The binder, a nanobody, covers a surface of β-strands and adjoining loops on its target, a bacterial RelE/ParE family toxin from a type II toxin-antitoxin system. This surface includes aromatic side chains, exposed backbone and a cluster of arginines.

Target sequence: MKILHNKRRIQRTKRFARDIKKISESVQKEAFQISQKLADDIFHASLNVCSMTGLKGIYRVVIKKDYRMIFSFDRENLYLLRIGHRKDIYRKMEL

Starting binder: EVQLVESGGGLVQAGGSLRLSCAASGFILDKNDKYWYRQAPGKEREWVAAILNGQPDQYADSVKGRFTISRDNSKNTVYLQMNSLKPEDTAVYYCNVKHVDYDDDDHNYWGQGTQVTVSS

Computed backbone of the complex, before any changes:
Amino acid sequence: MKILHNKRRIQRTKRFARDIKKISESVQKEAFQISQKLADDIFHASLNVCSMTGLKGIYRVVIKKDYRMIFSFDRENLYLLRIGHRKDIYRKMEL
Amino acid sequence: EVQLVESGGGLVQAGGSLRLSCAASGFILDKNDKYWYRQAPGKEREWVAAILNGQPDQYADSVKGRFTISRDNSKNTVYLQMNSLKPEDTAVYYCNVKHVDYDDDDHNYWGQGTQVTVSS
């Protein structure tokens, strides 16, 4: 299949599902919108995506300034791993 | 002061080649994620290529096999080698560098852009 519509399928871990319940509805809504954009294009210019130091193949995207969503991907899938406030998320990361 | 300065753009005929440079000052490129984006008139800025920490270099499907991203850490510079250029590659090309600062805010730096024009 050539280049046309390479939307990745979104997968969520159990930890992500627990994390999402602990944050406000406003952040949940933004996370959903950003997840859809990531599925279309991980590196879309409107997304603040960066790889995680010391964690091969693991990335974070910024949500509403102070939140981070942690993910990985392959050609076909986007894997949502964790979500949380920037002051907390990095200390609690178990992947 | 952190700066990213792109250079190497210009006018080239279809089928030709150009090499873009992005010189960084005020920080070390080493472990940062490094990106090229481009923006054609009237279109959204689109991702072109990336050097990611701990992953193979990534390319948009539209440039795969024709463009190569690289870096020279001794010169604190990122490059984009563009071969087999097409009129559709005409755009302003932007360098972007990001890194995570676990103790402070994250960093996301953009250059001013360099114009690439490919004539048929």

Every structure and binding outcome here is computed rather than measured. Each step mutates the parent, meaning the best design so far. Numbering runs sequentially along each chain, not by an antibody scheme, and residues belong to the binder unless marked as the target's.

## Step 1

Problem: In CDR2, Leu52 rests against target Phe43 and Tyr59, and Gln58 against target Phe43. Is Leu52Pro + Gln58Leu predicted to gain affinity?

Solution: Yes, predicted affinity improves, and this becomes the parent. Pro52 keeps only target Tyr59, while Leu58 touches target Phe43 and Phe73. Leucine plausibly suits these aromatic rings better than a polar amide, though neither mutation is tested alone.

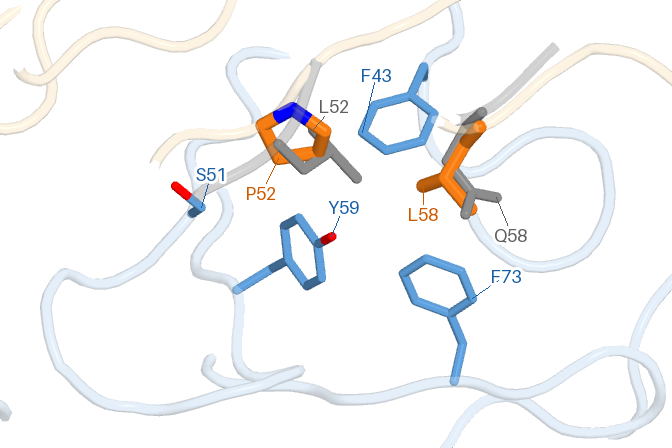
Leu52Pro + Gln58Leu near target Phe43, Tyr59 and Phe73, with old side chains gray, new ones orange and target residues blue. Only one of the repeated predictions is pictured each time, with dashes for its possible hydrogen bonds; the text goes by what most predictions agree on, which may be fewer bonds.

## Step 2

Problem: Asp33 in CDR1 hydrogen-bonds to target Ser51, and Leu58 touches target Phe43 and Phe73. Asp103 in CDR3 forms salt bridges with target Arg60, Arg68 and Arg86. True or false: Asp33Glu + Leu58Met + Asp103Glu changes predicted binding very little.

Solution: False; predicted binding deteriorates sharply. Glu33 and Met58 keep the old partners, but Glu103 has no stable contact. The longer acid may fit the arginine cluster poorly despite its unchanged charge.

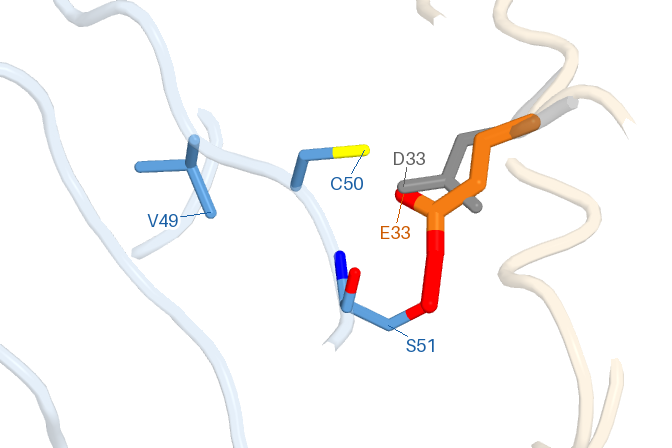
Asp33Glu beside target Val49, Cys50 and Ser51.

## Step 3

Problem: Asp33 bonds to target Ser51, and Pro52 touches target Tyr59. Tyr35 in CDR1 meets target Phe43 and bonds to the target's Val49 backbone. Would swapping the parent for Asp33Leu + Tyr35Pro + Pro52Val improve our hit?

Solution: No, it is a large predicted setback. The binder cannot be placed reliably, so its contacts are unknown. Proline at 35 may disrupt the binder's own strand.

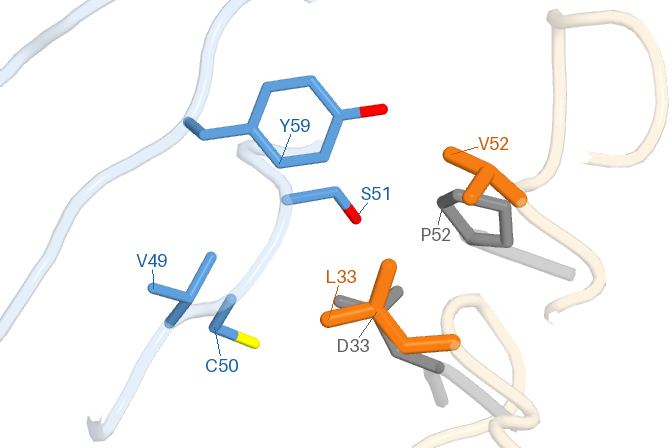
Asp33Leu + Pro52Val near target Ser51 and Tyr59.

## Step 4

Problem: Tyr35 contacts target Phe43 and Val49, while Gln55 in CDR2 hydrogen-bonds to target Gly57 and Tyr59. Is Tyr35Asn + Gln55Leu a stronger or a weaker predicted binder than the parent?

Solution: A much weaker one, as modelled. The binder shifts, Asn35 only grazes target Phe43, and Leu55 lies against target Tyr59 and Phe73. The new packing probably cannot repay the lost ring and hydrogen bonds.

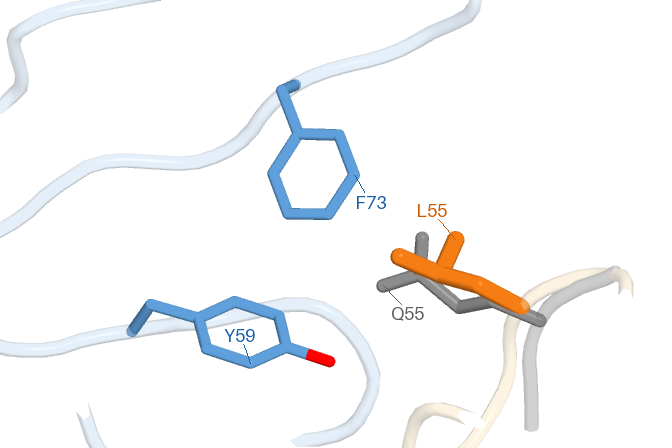
Gln55Leu beside target Tyr59 and Phe73.

## Step 5

Problem: Gln55 bonds to target Gly57 and Tyr59, and Leu58 touches target Phe43 and Phe73. In CDR3, Lys98 bonds to the target backbone at Leu47 and Val49, and Val100 touches target Cys50. Would Gln55Gly + Leu58Lys + Lys98Thr + Val100Ile strengthen the grip?

Solution: No, the predicted grip weakens greatly, with no dependable pose. Shortening two hydrogen-bonding side chains and putting charge on a nonpolar patch could both contribute.

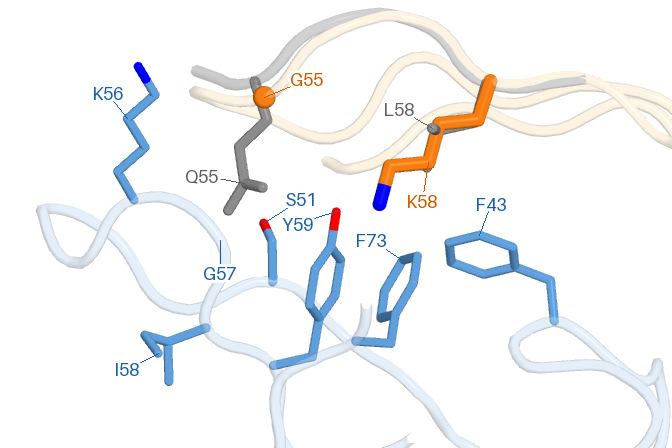
Gln55Gly + Leu58Lys near target Phe43, Gly57, Tyr59 and Phe73.

## Step 6

Problem: Asp33 bonds to target Ser51, Leu58 touches target Phe43 and Phe73, and Asp105 in CDR3 bonds to target Asn48. Is Asp33Phe + Leu58Thr + Asp105Glu a gain-of-affinity change?

Solution: No, it greatly reduces predicted affinity. In a shifted pose, Phe33 meets target Phe43, Val49 and Tyr59, Thr58 keeps only target Phe43, and Glu105 lacks a steady partner. Framework Tyr37 loses its bond to the target backbone, suggesting that the new packing displaces useful contacts.

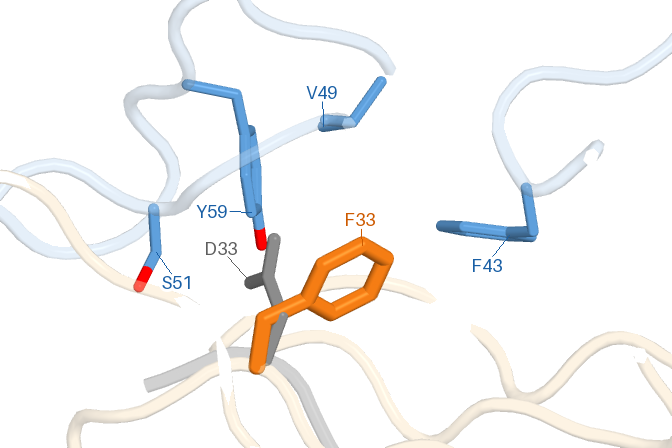
Asp33Phe among target Phe43, Val49, Ser51 and Tyr59.

## Step 7

Problem: Tyr35 and Leu58 touch target Phe43, Lys98 bonds to target Leu47 and Val49, and Val100 meets target Cys50. True or false: Tyr35Leu + Leu58Asp + Lys98Met + Val100Ile changes predicted binding very little.

Solution: False; predicted binding deteriorates severely, and placement becomes uncertain. Possible causes are that methionine cannot donate lysine's hydrogen bonds and that aspartate suits aromatic faces poorly.

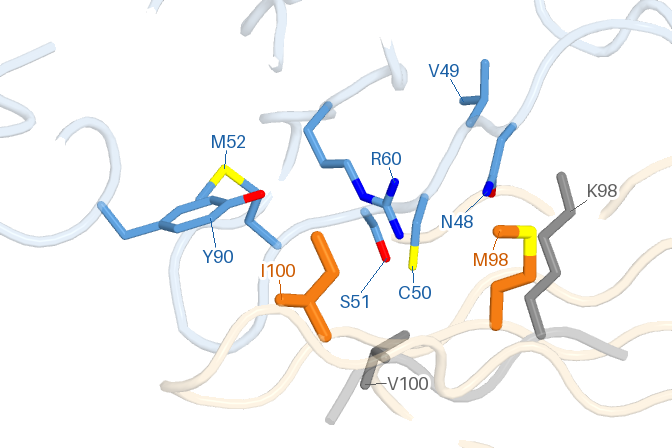
Lys98Met + Val100Ile near target Val49, Cys50 and Arg60.

## Step 8

Problem: Asp33 bonds to both backbone and side chain of target Ser51, and Pro52 rests on target Tyr59. Would Asp33Gly + Pro52Ser improve our hit?

Solution: No, it is a predicted setback. The binder shifts, with the Gly33 backbone bonding to target Ser51 and Ser52 to target Tyr59. Gln55 and Lys98 lose their bonds to target Tyr59 and Val49, respectively, which may explain the cost.

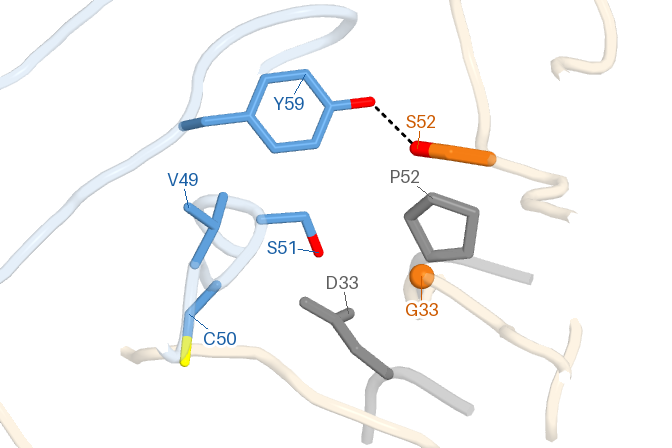
Asp33Gly + Pro52Ser beside target Ser51 and Tyr59.

## Step 9

Problem: Tyr35 touches target Phe43 and bonds to target Val49, while Leu58 spans target Phe43 and Phe73. Is Tyr35Phe + Leu58Ala a stronger or a weaker predicted binder than the parent?

Solution: A weaker one, by prediction. Phe35 keeps the ring contact but has no hydroxyl for the bond, and Ala58 scarcely reaches target Phe43. Either loss could matter.

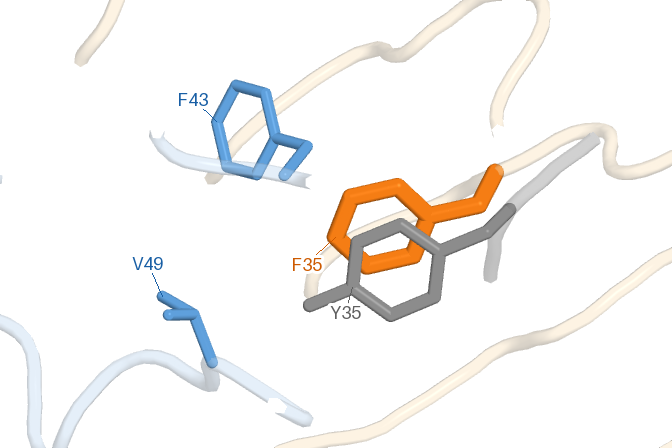
Tyr35Phe beside target Phe43 and Val49.

## Step 10

Problem: Asp33 bonds to target Ser51, Gln55 to target Gly57 and Tyr59, and Asp103 to the target's arginines. Tyr102 in CDR3 brushes target Arg60. Would Asp33Glu + Gln55Lys + Tyr102Ile + Asp103Glu strengthen the grip?

Solution: No, the modelled grip is far weaker, and no reliable pose emerges. Both lengthened acids recur from step 2, again suggesting that reach matters as well as charge.

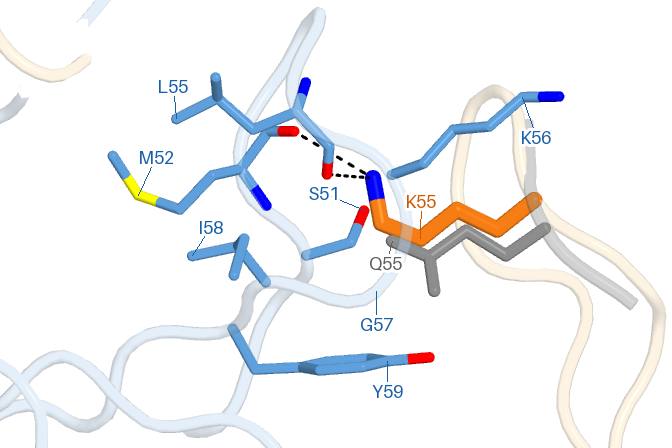
Gln55Lys near target Lys56, Gly57 and Tyr59.

## Step 11

Problem: Pro52 rests on target Tyr59, and Tyr102 grazes target Arg60. Is Pro52Ser + Tyr102Ile a gain-of-affinity change?

Solution: No, predicted affinity is about unchanged, so the parent stays. The pose shifts, Ser52 bonds to target Tyr59, and Ile102 skims target Met52 and Tyr90. Asp33 trades its bonds with target Ser51 for bonding to target Tyr59. Since Ser52 is tolerated here, Asp33Gly looks the likelier liability in step 8.

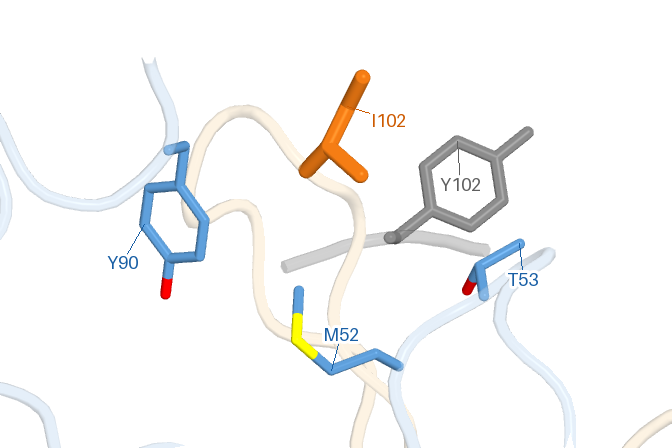
Tyr102Ile near target Met52, Thr53 and Tyr90.

## Step 12

Problem: Lys98 bonds to target Leu47 and Val49, Val100 touches target Cys50, and Asp106, also in CDR3, has no steady partner. True or false: Lys98Arg + Val100Ile + Asp106Val changes predicted binding very little.

Solution: False; predicted binding improves, and this becomes the parent. Arg98 preserves the backbone bonds, Ile100 adds target Arg60, and Val106 settles against target Asn48 and Cys50. Together they probably help by extending the packing while retaining polar anchors.

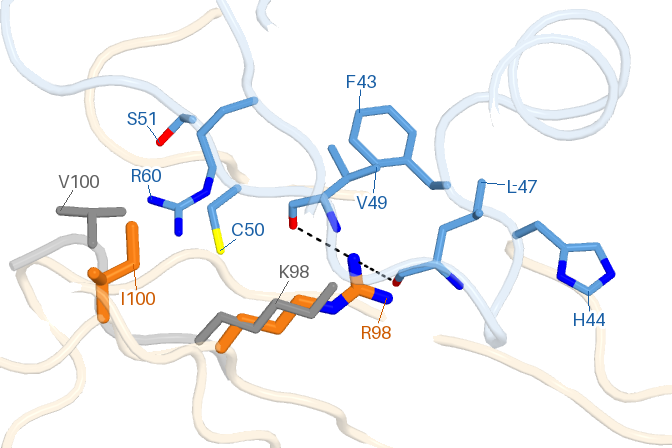
Lys98Arg + Val100Ile near target Leu47, Val49, Cys50 and Arg60.

## Step 13

Problem: Asp33 bonds to target Ser51, and Gln55 to the target backbone at Leu55 and Gly57. Pro52 touches target Tyr59, and Ile100 target Cys50 and Arg60. Would Asp33Ser + Pro52Tyr + Gln55Ile + Ile100Phe improve our hit?

Solution: No, it is a major predicted setback. Phe100 adds target Val62 and Arg68, but Tyr52 moves to target Ser51, Ser33 bonds only to that residue's backbone, and Ile55 merely touches target Lys56. Lost hydrogen bonds may outweigh the added packing.

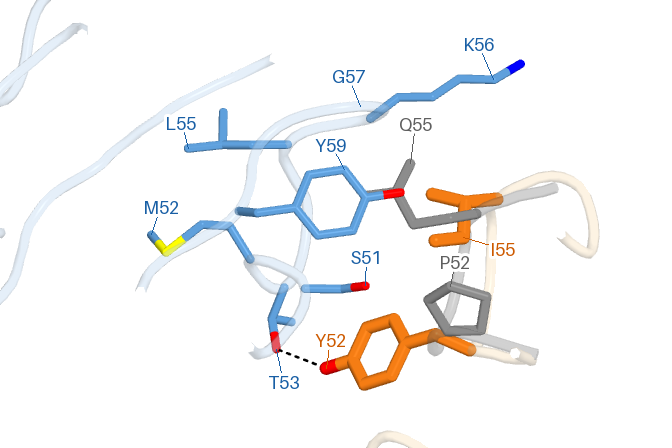
Pro52Tyr + Gln55Ile near target Ser51, Lys56, Gly57 and Tyr59.

## Step 14

Problem: Tyr35 contacts target Phe43 and Val49, Pro52 target Tyr59, and Ile100 target Cys50 and Arg60. Asp105 now forms a salt bridge with target Arg86. Is Tyr35His + Pro52Phe + Ile100Phe + Asp105Tyr a stronger or a weaker predicted binder than the parent?

Solution: A stronger one, as computed, and it becomes the parent. His35 keeps target Phe43 but loses the backbone bond. Phe52 spans target Phe43, Ser51 and Tyr59, and Phe100 adds target Val62. Tyr105 lies against target Lys65 and Arg86 and bonds to target Asp66 and Arg86. Broader aromatic packing, with Asp33 and Gln55 intact, may explain the shared gain.

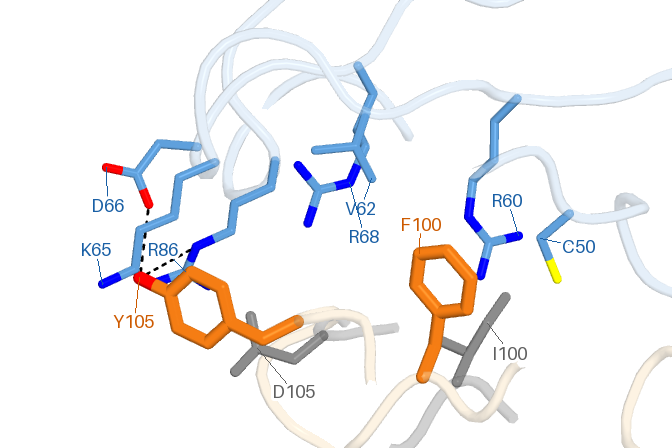
Ile100Phe + Asp105Tyr near target Arg60, Val62, Lys65, Asp66 and Arg86.

## Step 15

Problem: Asp33 contacts target Cys50 and Ser51, Leu58 touches target Phe43, and the Asp103 backbone bonds to target Arg86. Would Asp33Tyr + Leu58Ala + Asp103Glu strengthen the grip?

Solution: No, the predicted grip weakens drastically, leaving the pose unresolved. Tyrosine may crowd the target strand, while alanine offers less nonpolar surface.

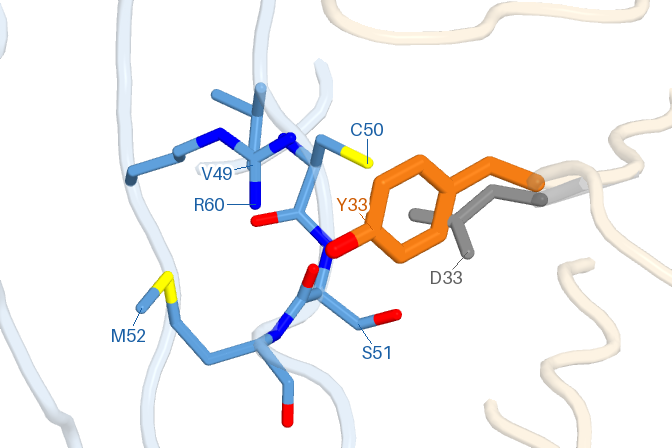
Asp33Tyr beside target Cys50 and Ser51.

## Step 16

Problem: Asp33 bonds to target Ser51, and Phe52 covers target Phe43, Ser51 and Tyr59. Is Asp33Asn + Phe52Arg a gain-of-affinity change?

Solution: No, predicted affinity falls steeply, with no trustworthy pose to explain why. Losing the acid or replacing a fitted ring with a flexible cation could be responsible.

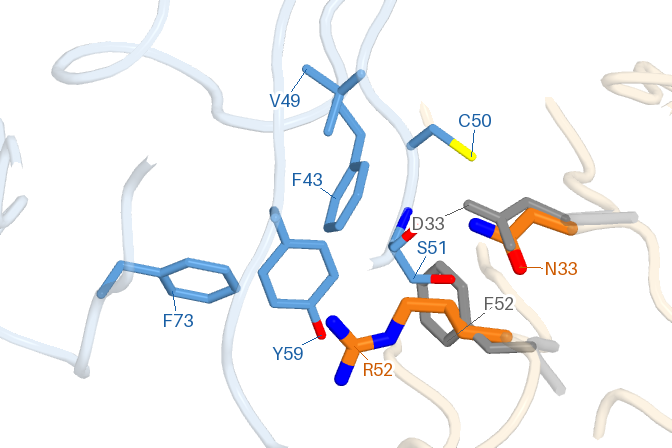
Asp33Asn + Phe52Arg near target Phe43, Ser51 and Tyr59.

## Step 17

Problem: Asp33 bonds to target Ser51, and Gln55 to target Leu55 and Gly57. True or false: Asp33Ser + Gln55Asn changes predicted binding very little.

Solution: False; predicted binding deteriorates. Ser33 only brushes the target strand, and Asn55 bonds to target Gly57 but not target Leu55. Both remain polar but may be too short.

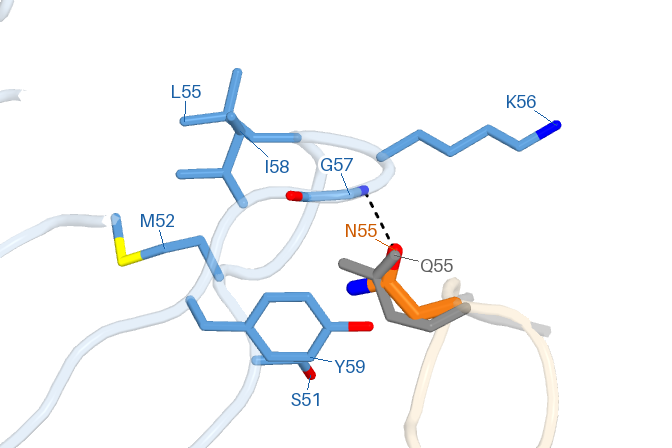
Gln55Asn beside target Leu55, Lys56 and Gly57.

## Step 18

Problem: Asp33 touches target Cys50 and bonds to target Ser51, while His35 leans on target Phe43. Would Asp33His + His35Met improve our hit?

Solution: No, a setback is predicted. His33 touches the same partners without hydrogen bonding, and Met35 makes no lasting contact. Both losses plausibly contribute.

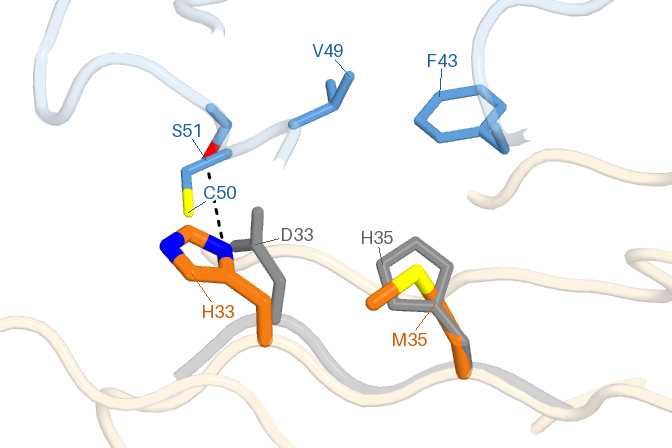
Asp33His + His35Met near target Phe43, Cys50 and Ser51.

## Step 19

Problem: Phe52 and Leu58 share target Phe43, Arg98 bonds to target Leu47 and Val49, and Phe100 covers target Cys50, Arg60 and Val62. Would Phe52Trp + Leu58Trp + Arg98His + Phe100Trp strengthen the grip?

Solution: No, the computed grip is far weaker, and the binder finds no convincing placement. Three tryptophans may overfill the interface, and histidine lacks arginine's reach.

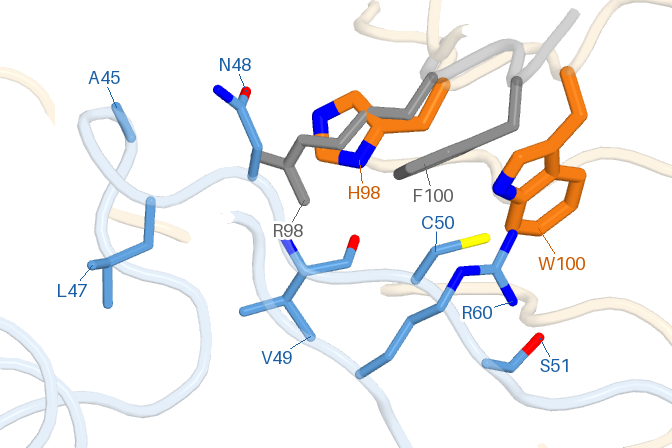
Arg98His + Phe100Trp near target Leu47, Val49, Cys50 and Arg60.

## What the target favors

The best design comes from step 14 and is predicted to bind far better than the start. It carries Tyr35His + Leu52Phe + Gln58Leu + Lys98Arg + Val100Phe + Asp105Tyr + Asp106Val.

Final binder: EVQLVESGGGLVQAGGSLRLSCAASGFILDKNDKHWYRQAPGKEREWVAAIFNGQPDLYADSVKGRFTISRDNSKNTVYLQMNSLKPEDTAVYYCNVRHFDYDDYVHNYWGQGTQVTVSS

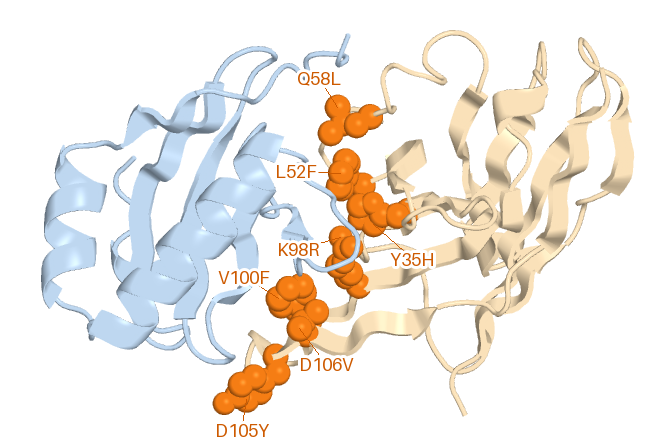
The final complex, with the target pale blue, the binder pale orange and side chains that differ from the start as orange spheres.

Because mutations always come in groups, preferences at single positions are inferences. The predictions favor surrounding target Phe43 with rings at 35 and 52, leucine at 58, and framework Tyr37 and Trp47. They also favor hydrogen bonds to exposed target backbone, made by Asp33, Gln55 and a long donor such as arginine or lysine at 98.

In CDR3, they favor nonpolar Phe100 and Val106 around target Val62, and Tyr105 against target Lys65 and Arg86. An acid remains at the arginine cluster: Asp104 pairs with target Arg60 and Arg68 in the final model, while the Asp103 backbone bonds to target Arg86.

The predictions argue against replacing Asp33, Gln55 or Leu58, or lengthening Asp103, since every variant that does so fares worse. Added bulk looks useful where it extends the packing and leaves the polar anchors in place.